The binder covered a helical surface of an OmpH family outer membrane protein from Gemmatimonadota, where arginines and acidic side chains surrounded an exposed methionine. All structures and binding effects described here were computed, not measured.

The target sequence: MRRKLMLLAGLALAANGGVVAQEGPPRPPPAQQQAQQMQRMQEMNQQMERLAMRMQETNRWMEQNRSQQQFREIGRQMEQACDRVREMQRQMEQIQKSPDMLKDQNQEREQKRLQEFDKLQERLRTMTREMEQANESLRVLIGQP

The starting antibody Fv: VH: QVQLQESGAEVMKPGASVKISCKATGYTFTDFFMEWMKQRPGGGLEYIGEIFPESGNAYYNEKFKGKATFTADTSSNTAYMQLSSLTSEDSAVYYCARNTGYFGYWGQGTTLTVSS VL: DIELTQSPATLSVTPGDSVSLSCRASQSISNKLHWYQQKSHEPPRLLIKYATDLESGIPSRFSGSGSGTDFTLSINSVETEDFGMYFCGQKKEPRATFGGGTKLEIK

Predicted structure:
Amino acid sequence: MRRKLMLLAGLALAANGGVVAQEGPPRPPPAQQQAQQMQRMQEMNQQMERLAMRMQETNRWMEQNRSQQQFREIGRQMEQACDRVREMQRQMEQIQKSPDMLKDQNQEREQKRLQEFDKLQERLRTMTREMEQANESLRVLIGQP
Amino acid sequence: QVQLQESGAEVMKPGASVKISCKATGYTFTDFFMEWMKQRPGGGLEYIGEIFPESGNAYYNEKFKGKATFTADTSSNTAYMQLSSLTSEDSAVYYCARNTGYFGYWGQGTTLTVSS
Amino acid sequence: DIELTQSPATLSVTPGDSVSLSCRASQSISNKLHWYQQKSHEPPRLLIKYATDLESGIPSRFSGSGSGTDFTLSINSVETEDFGMYFCGQKKEPRATFGGGTKLEIK
């Protein structure tokens, strides 16, 4: 039984139950996790806004410079894809603003749902970074300065 | 915090030209289109056009081609709109606004009065 | 061009009343309709983006609804600070367009 050691190391030890040790830092309280998710959403929104404007500029440059039709179609499809990711982000914001959406009476299930929500947000960030790189490649292909 | 600061009010004679400035702070100026809008007294908002500061590329409402010219100075984070061949129809308040798909941030407005 | 038609042109109300303002687009703009407030001698202020999303710092008595061509701004229990002009605007097409506005005035 490692009750005393776990308490000194910040680990909880259940009476009569056993030893619970967490790898890595302790999980923050649910309210602090929601605040961290809100900050990540604001950063994601700013990143998405920048991407949308750069894609719009790329498409307008191609229209003005009469780029080949195939490149213009790629640019249009990329802009539409960006719009869809922005809409997914909007829906995630609505979930974040709804205090009941991620709650669960079972505390462990609630934490799992918060973790999966966080993972989904990170995957959307990765998609956004890949779309940024795709737009930069398109700018090179069309000769945009 | 994002802020757009326009130049002060102008009183001009017909036939003259004027250059209105819009200084951006609180964000990366080169990342977003800057929009320009016109509002006549008691009237609605009218889109003039936009500029992408990174490229310097400007895009105009057809109605304002030949009237408005946009430039951007990325060293001072300032967008400019020049209005040429002024007439009394150009008397209005002119706004710059940052485009993110909607207009969350606006300049305070520049009142232009064109009279003889 | 996408025309935005606002109605009514004027609403005269007493503080505490609840009101709805209409904006209709000449063609579908999905959810890309935004609401702005403008007080005398001030620039427009964004209230609602994407038809329904309340902008940060805007009181919760404001709400938006609709999609496609039909959009509504609702103010629950109007306060004295709410009097002024209200515009809808869109940027789905390359050229932004705005409605003619609804004036909200004290009765």
């Amino acid at each position: 039984m490692r009750r005393k050691l776990m308490l000194l190391a910040g680990l909880a030890l259940a009476a009569n139950g056993g030893v619970v040790a967490q790898e890595g830092p302790p999980r923050p309280p649910p309210a602090q996790q929601q605040a961290q998710q809100m900050q990540r959403m604001q950063e994601m929104n700013q990143q998405m806004e920048r991407l949308a404007m750069r894609m719009q500029e790329t498409n307008r440059w191609m229209e003005q410079n009469r780029s080949q039709q195939q490149f213009r179609e790629i640019g249009r499809q990329m802009e539409q894809a960006c719009d869809r990711v922005r809409e997914m982000q909007r829906q995630m914001e609505q979930i974040q603003k709804s205090p009941d959406m991620l709650k669960d009476q079972n505390q462990e299930r609630e934490q799992k749902r918060l973790q999966e929500f966080d993972k989904l947000q990170e995957r959307l960030r990765t998609m956004t970074r890949e779309m940024e790189q795709a737009n930069e490649s398109l700018r090179v292909l069309i000769g945009q300065p | 915090q994002v802020q757009l600061q326009e130049s002060g009010a102008e009183v001009m004679k017909p036939g003259a030209s004027v250059k209105i400035s819009c200084k951006a702070t609180g964000y990366t100026f080169t990342d977003f289109f800057m929009e320009w809008m016109k509002q006549r007294p008691g009237g609605g908002l009218e889109y003039i056009g936009e500029i992408f500061p990174e490229s310097g590329n400007a895009y105009y409402n057809e109605k304002f081609k030949g009237k408005a010219t946009f430039t951007a100075d990325t060293s001072s984070n300032t967008a400019y709109m020049q209005l040429s061949s002024l007439t009394s129809e150009d008397s209005a308040v002119y706004y710059c606004a940052r485009n993110t798909g909607y207009f969350g941030y606006w300049g305070q407005g520049t009142t232009l009065t064109v009279s003889s | 061009d996408i025309e935005l038609t606002q109605s009514p042109a004027t609403l005269s109300v007493t503080p505490g009343d609840s009101v709805s303002l209409s904006c209709r687009a000449s063609q579908s703009i999905s959810n890309k309709l935004h609401w702005y407030q403008q007080k005398s001698h001030e620039p427009p202020r964004l209230l609602i983006k994407y038809a329904t999303d309340l902008e940060s710092g805007i009181p919760s008595r404001f709400s938006g609804s609709g999609s496609g061509t039909d959009f509504t701004l609702s103010i629950n229990s109007v306060e004295t600070e709410d009097f002024g002009m209200y515009f809808c605007g869109q940027k789905k097409e390359p050229r932004a367009t705005f409605g003619g506005g609804t004036k909200l005035e004290i009765k």

Numbering runs sequentially along each chain. Binder residues carry VH or VL; all others belong to the target.

After serine in place of VH Phe32 and phenylalanine in place of VH Tyr59, predicted binding was about unchanged. Serine gave up the ring's packing against Glu49, Arg50 and Met53. Phenylalanine traded a hydrogen bond to Glu57 for contact with Glu57 and Gln64, perhaps compensating. The start remained the running best.

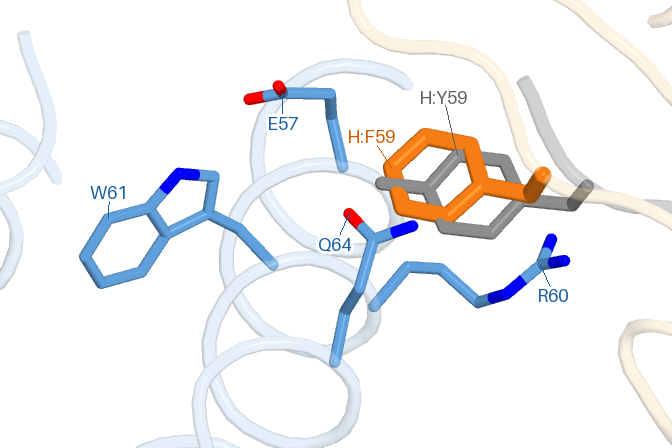
Phenylalanine in place of VH Tyr59 near Glu57, Arg60 and Gln64, with the old side chain gray, the new orange and the target blue. Only one of the repeated predictions is pictured each time, with dashes for its possible hydrogen bonds; a bond that most other predictions lack is treated as absent in the text.

The call for threonine in place of VH Asn99 and valine in place of VH Thr100 was that predicted binding rose. Threonine largely withdrew from Met53, while valine preserved the Glu49 contact and backbone hydrogen bond to Arg86. The contacts left the gain unexplained, but both substitutions were carried forward.

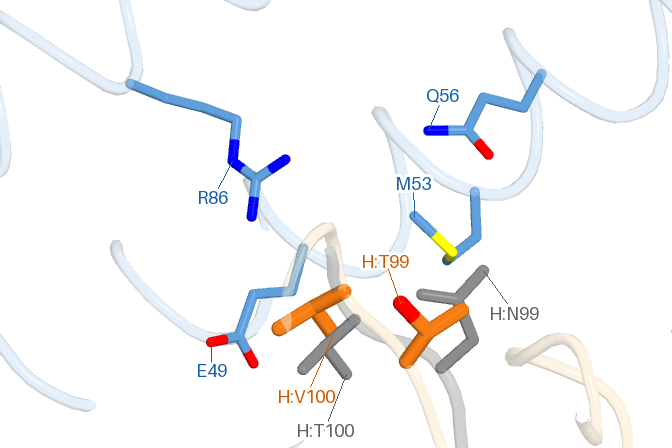
The VH Thr99 and VH Val100 substitutions near Glu49, Met53 and Arg86.

Computed against the running best, aspartate in place of VH Thr99 with tryptophan in place of VL Asp53 came out flat. Aspartate reached Met53 and hydrogen-bonded to Gln56. Tryptophan lay against Arg90 and Gln94 but sacrificed a salt bridge to Arg90, possibly cancelling the gains. Neither was kept.

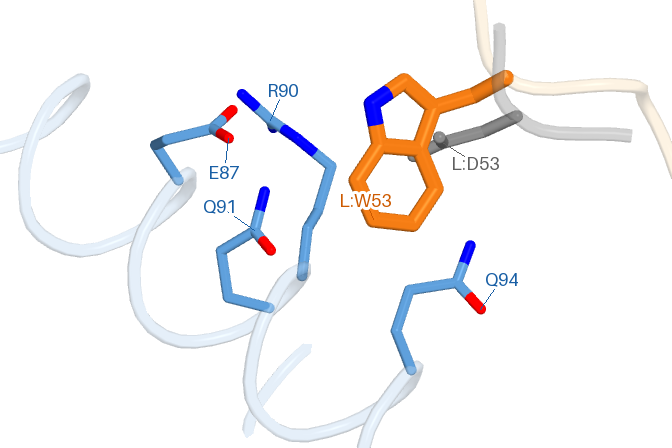
The VL Trp53 substitution near Arg90 and Gln94.

Following phenylalanine in place of both VH Ser55 and VL Leu54, alanine in place of VH Thr99 and valine in place of VL Tyr50, modelled binding was essentially unaltered. VH Phe55 exchanged a Glu57 hydrogen bond for packing against Glu57 and Arg139, while the short valine only grazed Arg90. The other substitutions made little contact, and the running best stood.

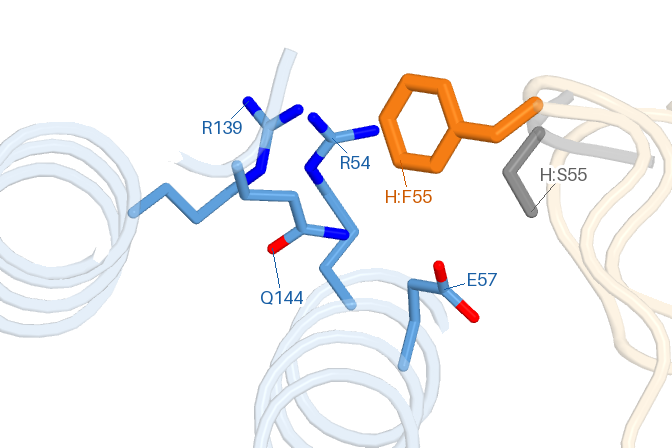
The VH Phe55 substitution near Glu57 and Arg139.

After leucine in place of VH Asn57, aspartate in place of VL Ser30, tryptophan in place of VL Asp53 and glycine in place of VL Pro94, predicted binding improved. Leucine dropped a Glu57 hydrogen bond to nestle against Arg60 and Trp61, plausibly burying nonpolar surface. Tryptophan swapped the salt bridge for coverage of Arg90, Gln91 and Gln94, glycine's backbone bonded to Arg60, and aspartate found no steady partner. No single substitution could claim the credit; all four were kept.

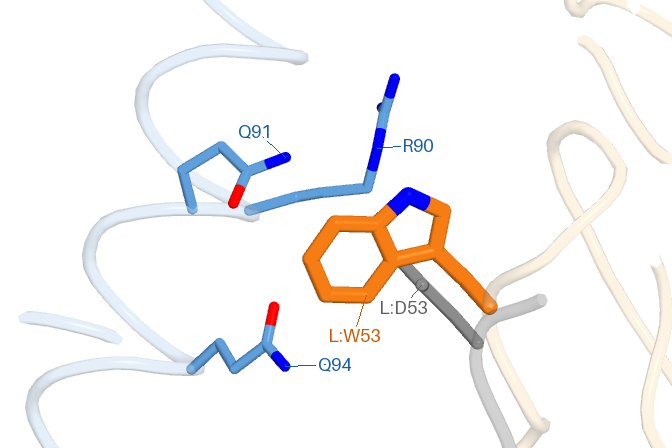
The VL Trp53 substitution near Arg90, Gln91 and Gln94.

For leucine in place of VH Glu50, lysine in place of VH Leu57, tryptophan in place of VH Tyr59 and tyrosine in place of VL Gly94, the call was a steep fall in predicted binding. The replaced residues had all touched Arg60, the glutamate through a salt bridge. Disrupting that cluster was a plausible cause, though the rejected design could not be placed reliably.

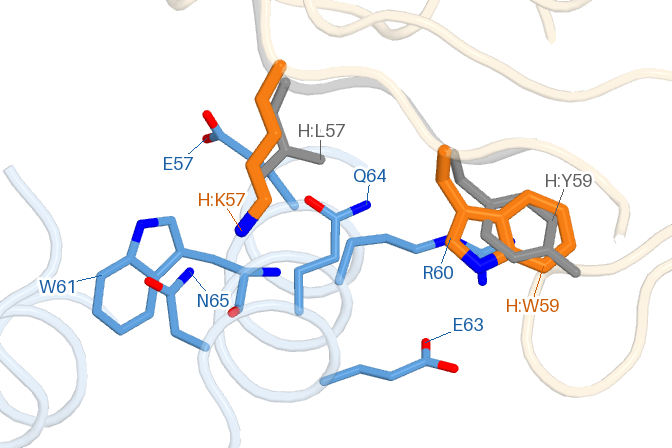
The VH Trp59 and VH Lys57 substitutions, overlaid on the earlier pose, near Arg60 and Trp61.

Computed against the running best, lysine in place of VH Glu50 with tyrosine in place of VH Phe52 was strongly negative for binding. Glutamate had held Gln56 and Arg60, and phenylalanine had rested on Arg54 and Glu57. Lysine may have repelled Arg60, but no trustworthy pose emerged to confirm it.

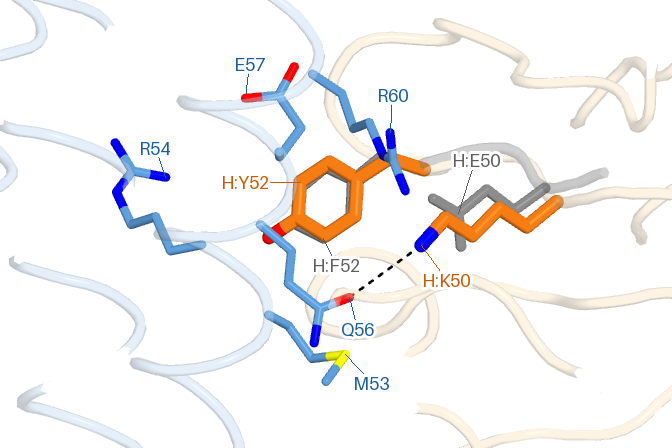
The VH Lys50 and VH Tyr52 substitutions near Arg54, Glu57 and Arg60.

Following asparagine in place of VH Thr99 and aspartate in place of VL Gly94, expected binding stayed level. Asparagine engaged Met53 and Gln56. Aspartate added a salt bridge to Arg60 but sat near Glu63, whose like charge may have offset the benefit. Neither was kept.

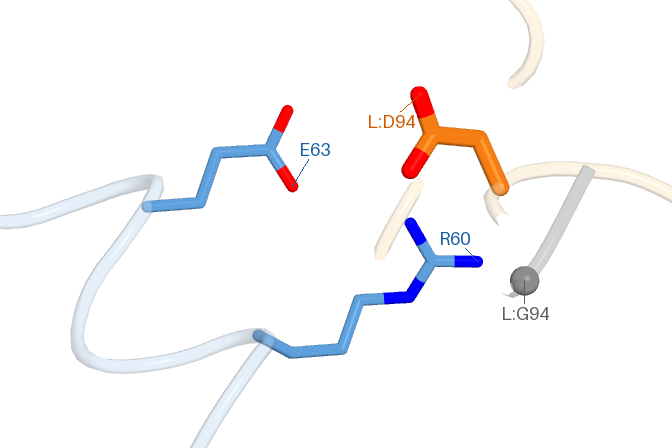
The VL Asp94 substitution near Arg60 and Glu63.

After valine in place of VH Tyr102 and leucine in place of VL Lys32, predicted binding was greatly reduced. Neither new side chain held the target. Tyrosine had only brushed Glu49, whereas lysine had paired with Asp83, making that lost salt bridge the likelier cause.

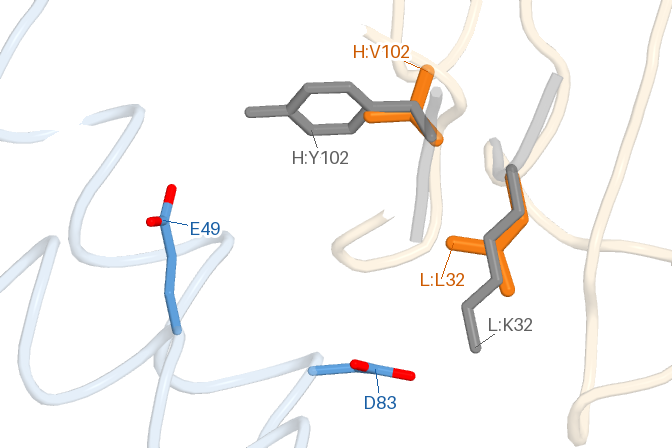
The VH Val102 and VL Leu32 substitutions with Glu49 and Asp83.

For aspartate in place of each of VH Thr99, VH Gly104 and VL Tyr50, plus lysine in place of VL Arg95, the call was stronger predicted binding. VL Asp50 kept tyrosine's contact with Arg90 and added a salt bridge, perhaps replacing the one VL Asp53 once supplied. VH Asp99 engaged Met53 and Gln56, while lysine stayed peripheral. VH Asp104 approached the like-charged Glu49, yet VH Arg98 gained a salt bridge to that residue. This design became the running best.

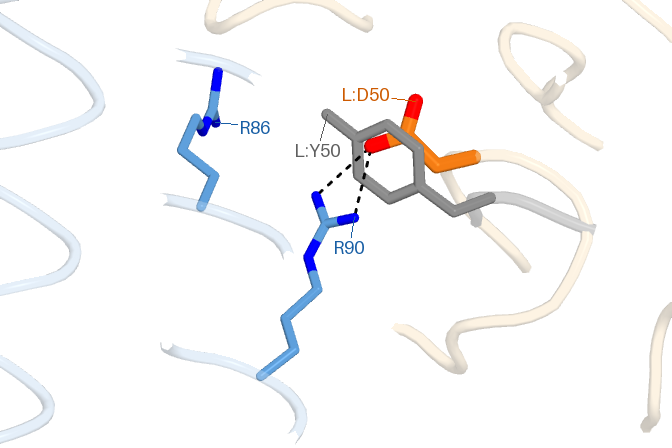
The VL Asp50 substitution near Arg86 and Arg90.

Computed against that design, lysine in place of VH Glu50 with tryptophan in place of VH Tyr59 was negative for binding. Lysine still bonded to Gln56 but confronted Arg60 with a positive charge, probably turning attraction into repulsion. Tryptophan bonded to the backbone of Arg60, while VH Leu57 lost its hold on Arg60 and Trp61.

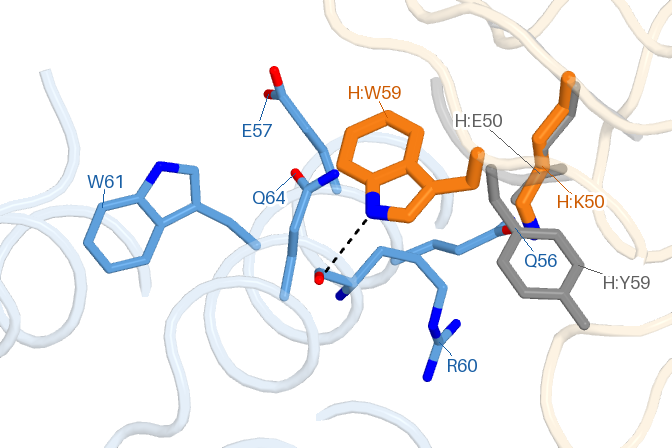
The VH Lys50 and VH Trp59 substitutions near Gln56, Arg60 and Trp61.

Following tryptophan in place of VH Phe32, threonine in place of VH Tyr59 and asparagine in place of both VH Val100 and VL Lys32, modelled binding was reduced. Tryptophan kept phenylalanine's partners, threonine bonded to Gln64, and VH Asn100 bonded to Glu49 and Arg86. Those hydrogen bonds apparently could not repay the lost salt bridges to Asp83 and Glu49.

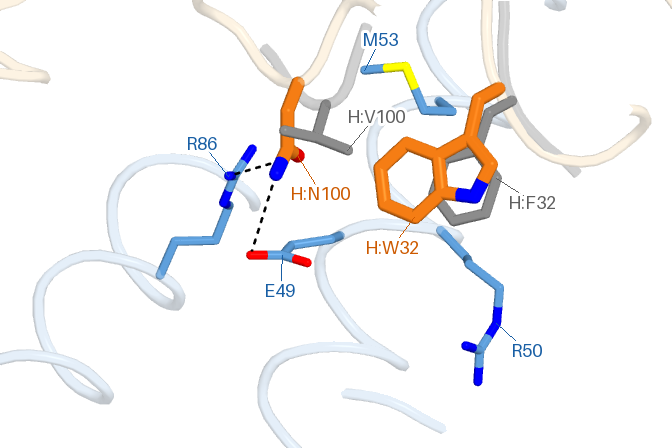
The VH Trp32 and VH Asn100 substitutions near Glu49, Met53 and Arg86.

After tyrosine in place of VH Phe32, glutamate in place of VH Phe33, serine in place of VH Glu50 and glutamine in place of VH Asp99, predicted binding weakened. The Arg60 salt bridge moved to VH Glu33, serine bonded to Arg60, tyrosine bonded to Glu49, and glutamine preserved aspartate's contacts. Both phenylalanines' contacts with Met53 vanished, suggesting that polar bonds were a poor exchange for nonpolar cover.

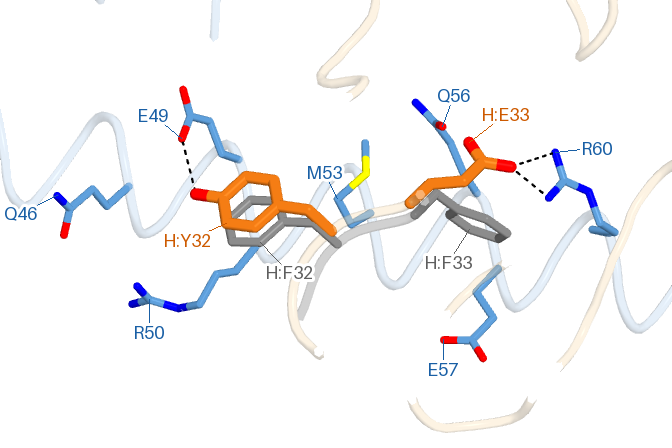
The VH Tyr32 and VH Glu33 substitutions near Glu49, Met53 and Arg60.

For threonine in place of VH Phe33, asparagine in place of VH Ser55, arginine in place of VH Leu57 and histidine in place of VL Asn31, the call was far weaker predicted binding. Arginine left Arg60 and Trp61 to pair with Glu57, asparagine retained serine's hydrogen bond, and histidine made little contact. The binder shifted, and neither VH Thr33 nor VH Phe32 covered Met53, a likely cost.

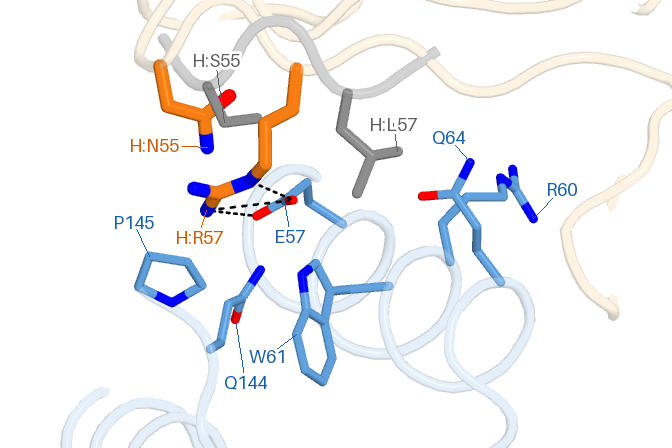
The VH Asn55 and VH Arg57 substitutions near Glu57, Trp61 and Gln144.

Computed against the running best, a design with asparagine in place of VH Asp99, serine in place of VH Val100, tyrosine in place of VL Asp50 and aspartate in place of VL Trp53 bound less well. Asparagine lost the Gln56 bond, while serine kept valine's contacts. Tyrosine bonded to Arg86 and the Arg90 salt bridge moved to VL Asp53, but tryptophan's broad coverage disappeared, which may have contributed.

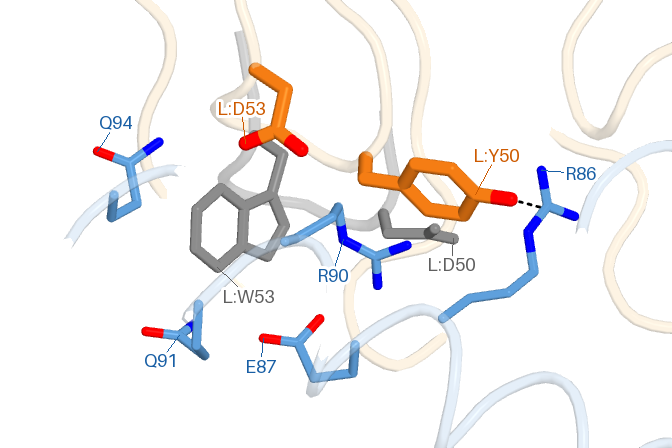
The VL Tyr50 and VL Asp53 substitutions near Arg86, Glu87 and Arg90.

Following tyrosine in place of VH Phe33, tryptophan in place of VH Phe52, arginine in place of VH Leu57 and phenylalanine in place of VH Gly101, expected binding was sharply reduced. The new rings all made contact and arginine paired with Glu57, but VH Glu50, VH Ser55 and VH Ala58 lost hydrogen bonds to Gln56, Glu57 and Gln64, respectively. Added bulk may have disturbed the fit.

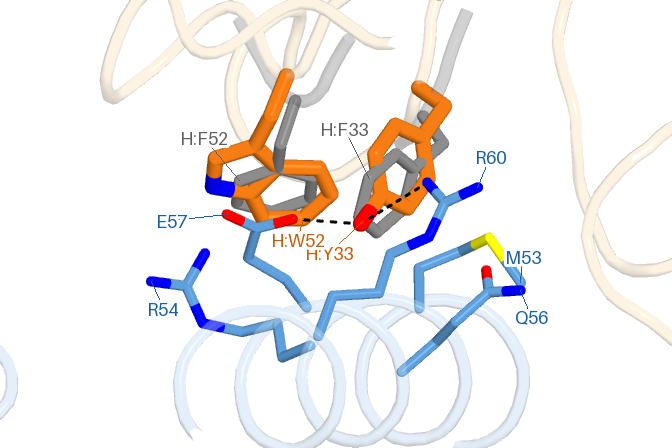
The VH Tyr33 and VH Trp52 substitutions near Met53, Glu57 and Arg60.

The best design overall carried VH Leu57, VH Asp99, VH Val100 and VH Asp104, with VL Asp30, VL Asp50, VL Trp53, VL Gly94 and VL Lys95. It was predicted to bind far better than the start, through a confidently modelled interface.

Its sequence: VH: QVQLQESGAEVMKPGASVKISCKATGYTFTDFFMEWMKQRPGGGLEYIGEIFPESGLAYYNEKFKGKATFTADTSSNTAYMQLSSLTSEDSAVYYCARDVGYFDYWGQGTTLTVSS VL: DIELTQSPATLSVTPGDSVSLSCRASQSIDNKLHWYQQKSHEPPRLLIKDATWLESGIPSRFSGSGSGTDFTLSINSVETEDFGMYFCGQKKEGKATFGGGTKLEIK

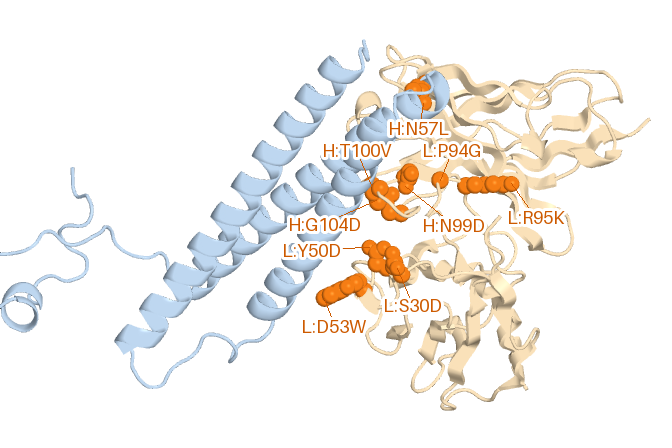
The final complex, with the target pale blue, the binder pale orange and substituted side chains as orange spheres.

For this target, the predictions favored aromatic cover around Met53 from VH Phe32, VH Phe33 and VH Phe52, although one design tolerated serine at VH position 32. They also favored opposite charges: VH Glu50 facing Arg60, VL Lys32 facing Asp83 and VL Asp50 facing Arg90. Around these, VH Leu57 supplied nonpolar contact with Trp61, VH Asp99 bonded to Gln56, VH Val100 rested on Glu49, and VL Trp53 spread from Glu87 to Gln94. Because substitutions always came in groups, these preferences were inferences. The designs to avoid replaced VH Glu50, VH Phe33 or VL Lys32, or put a positive charge at VH position 57. All were predicted to bind worse, even when they gained hydrogen bonds or salt bridges.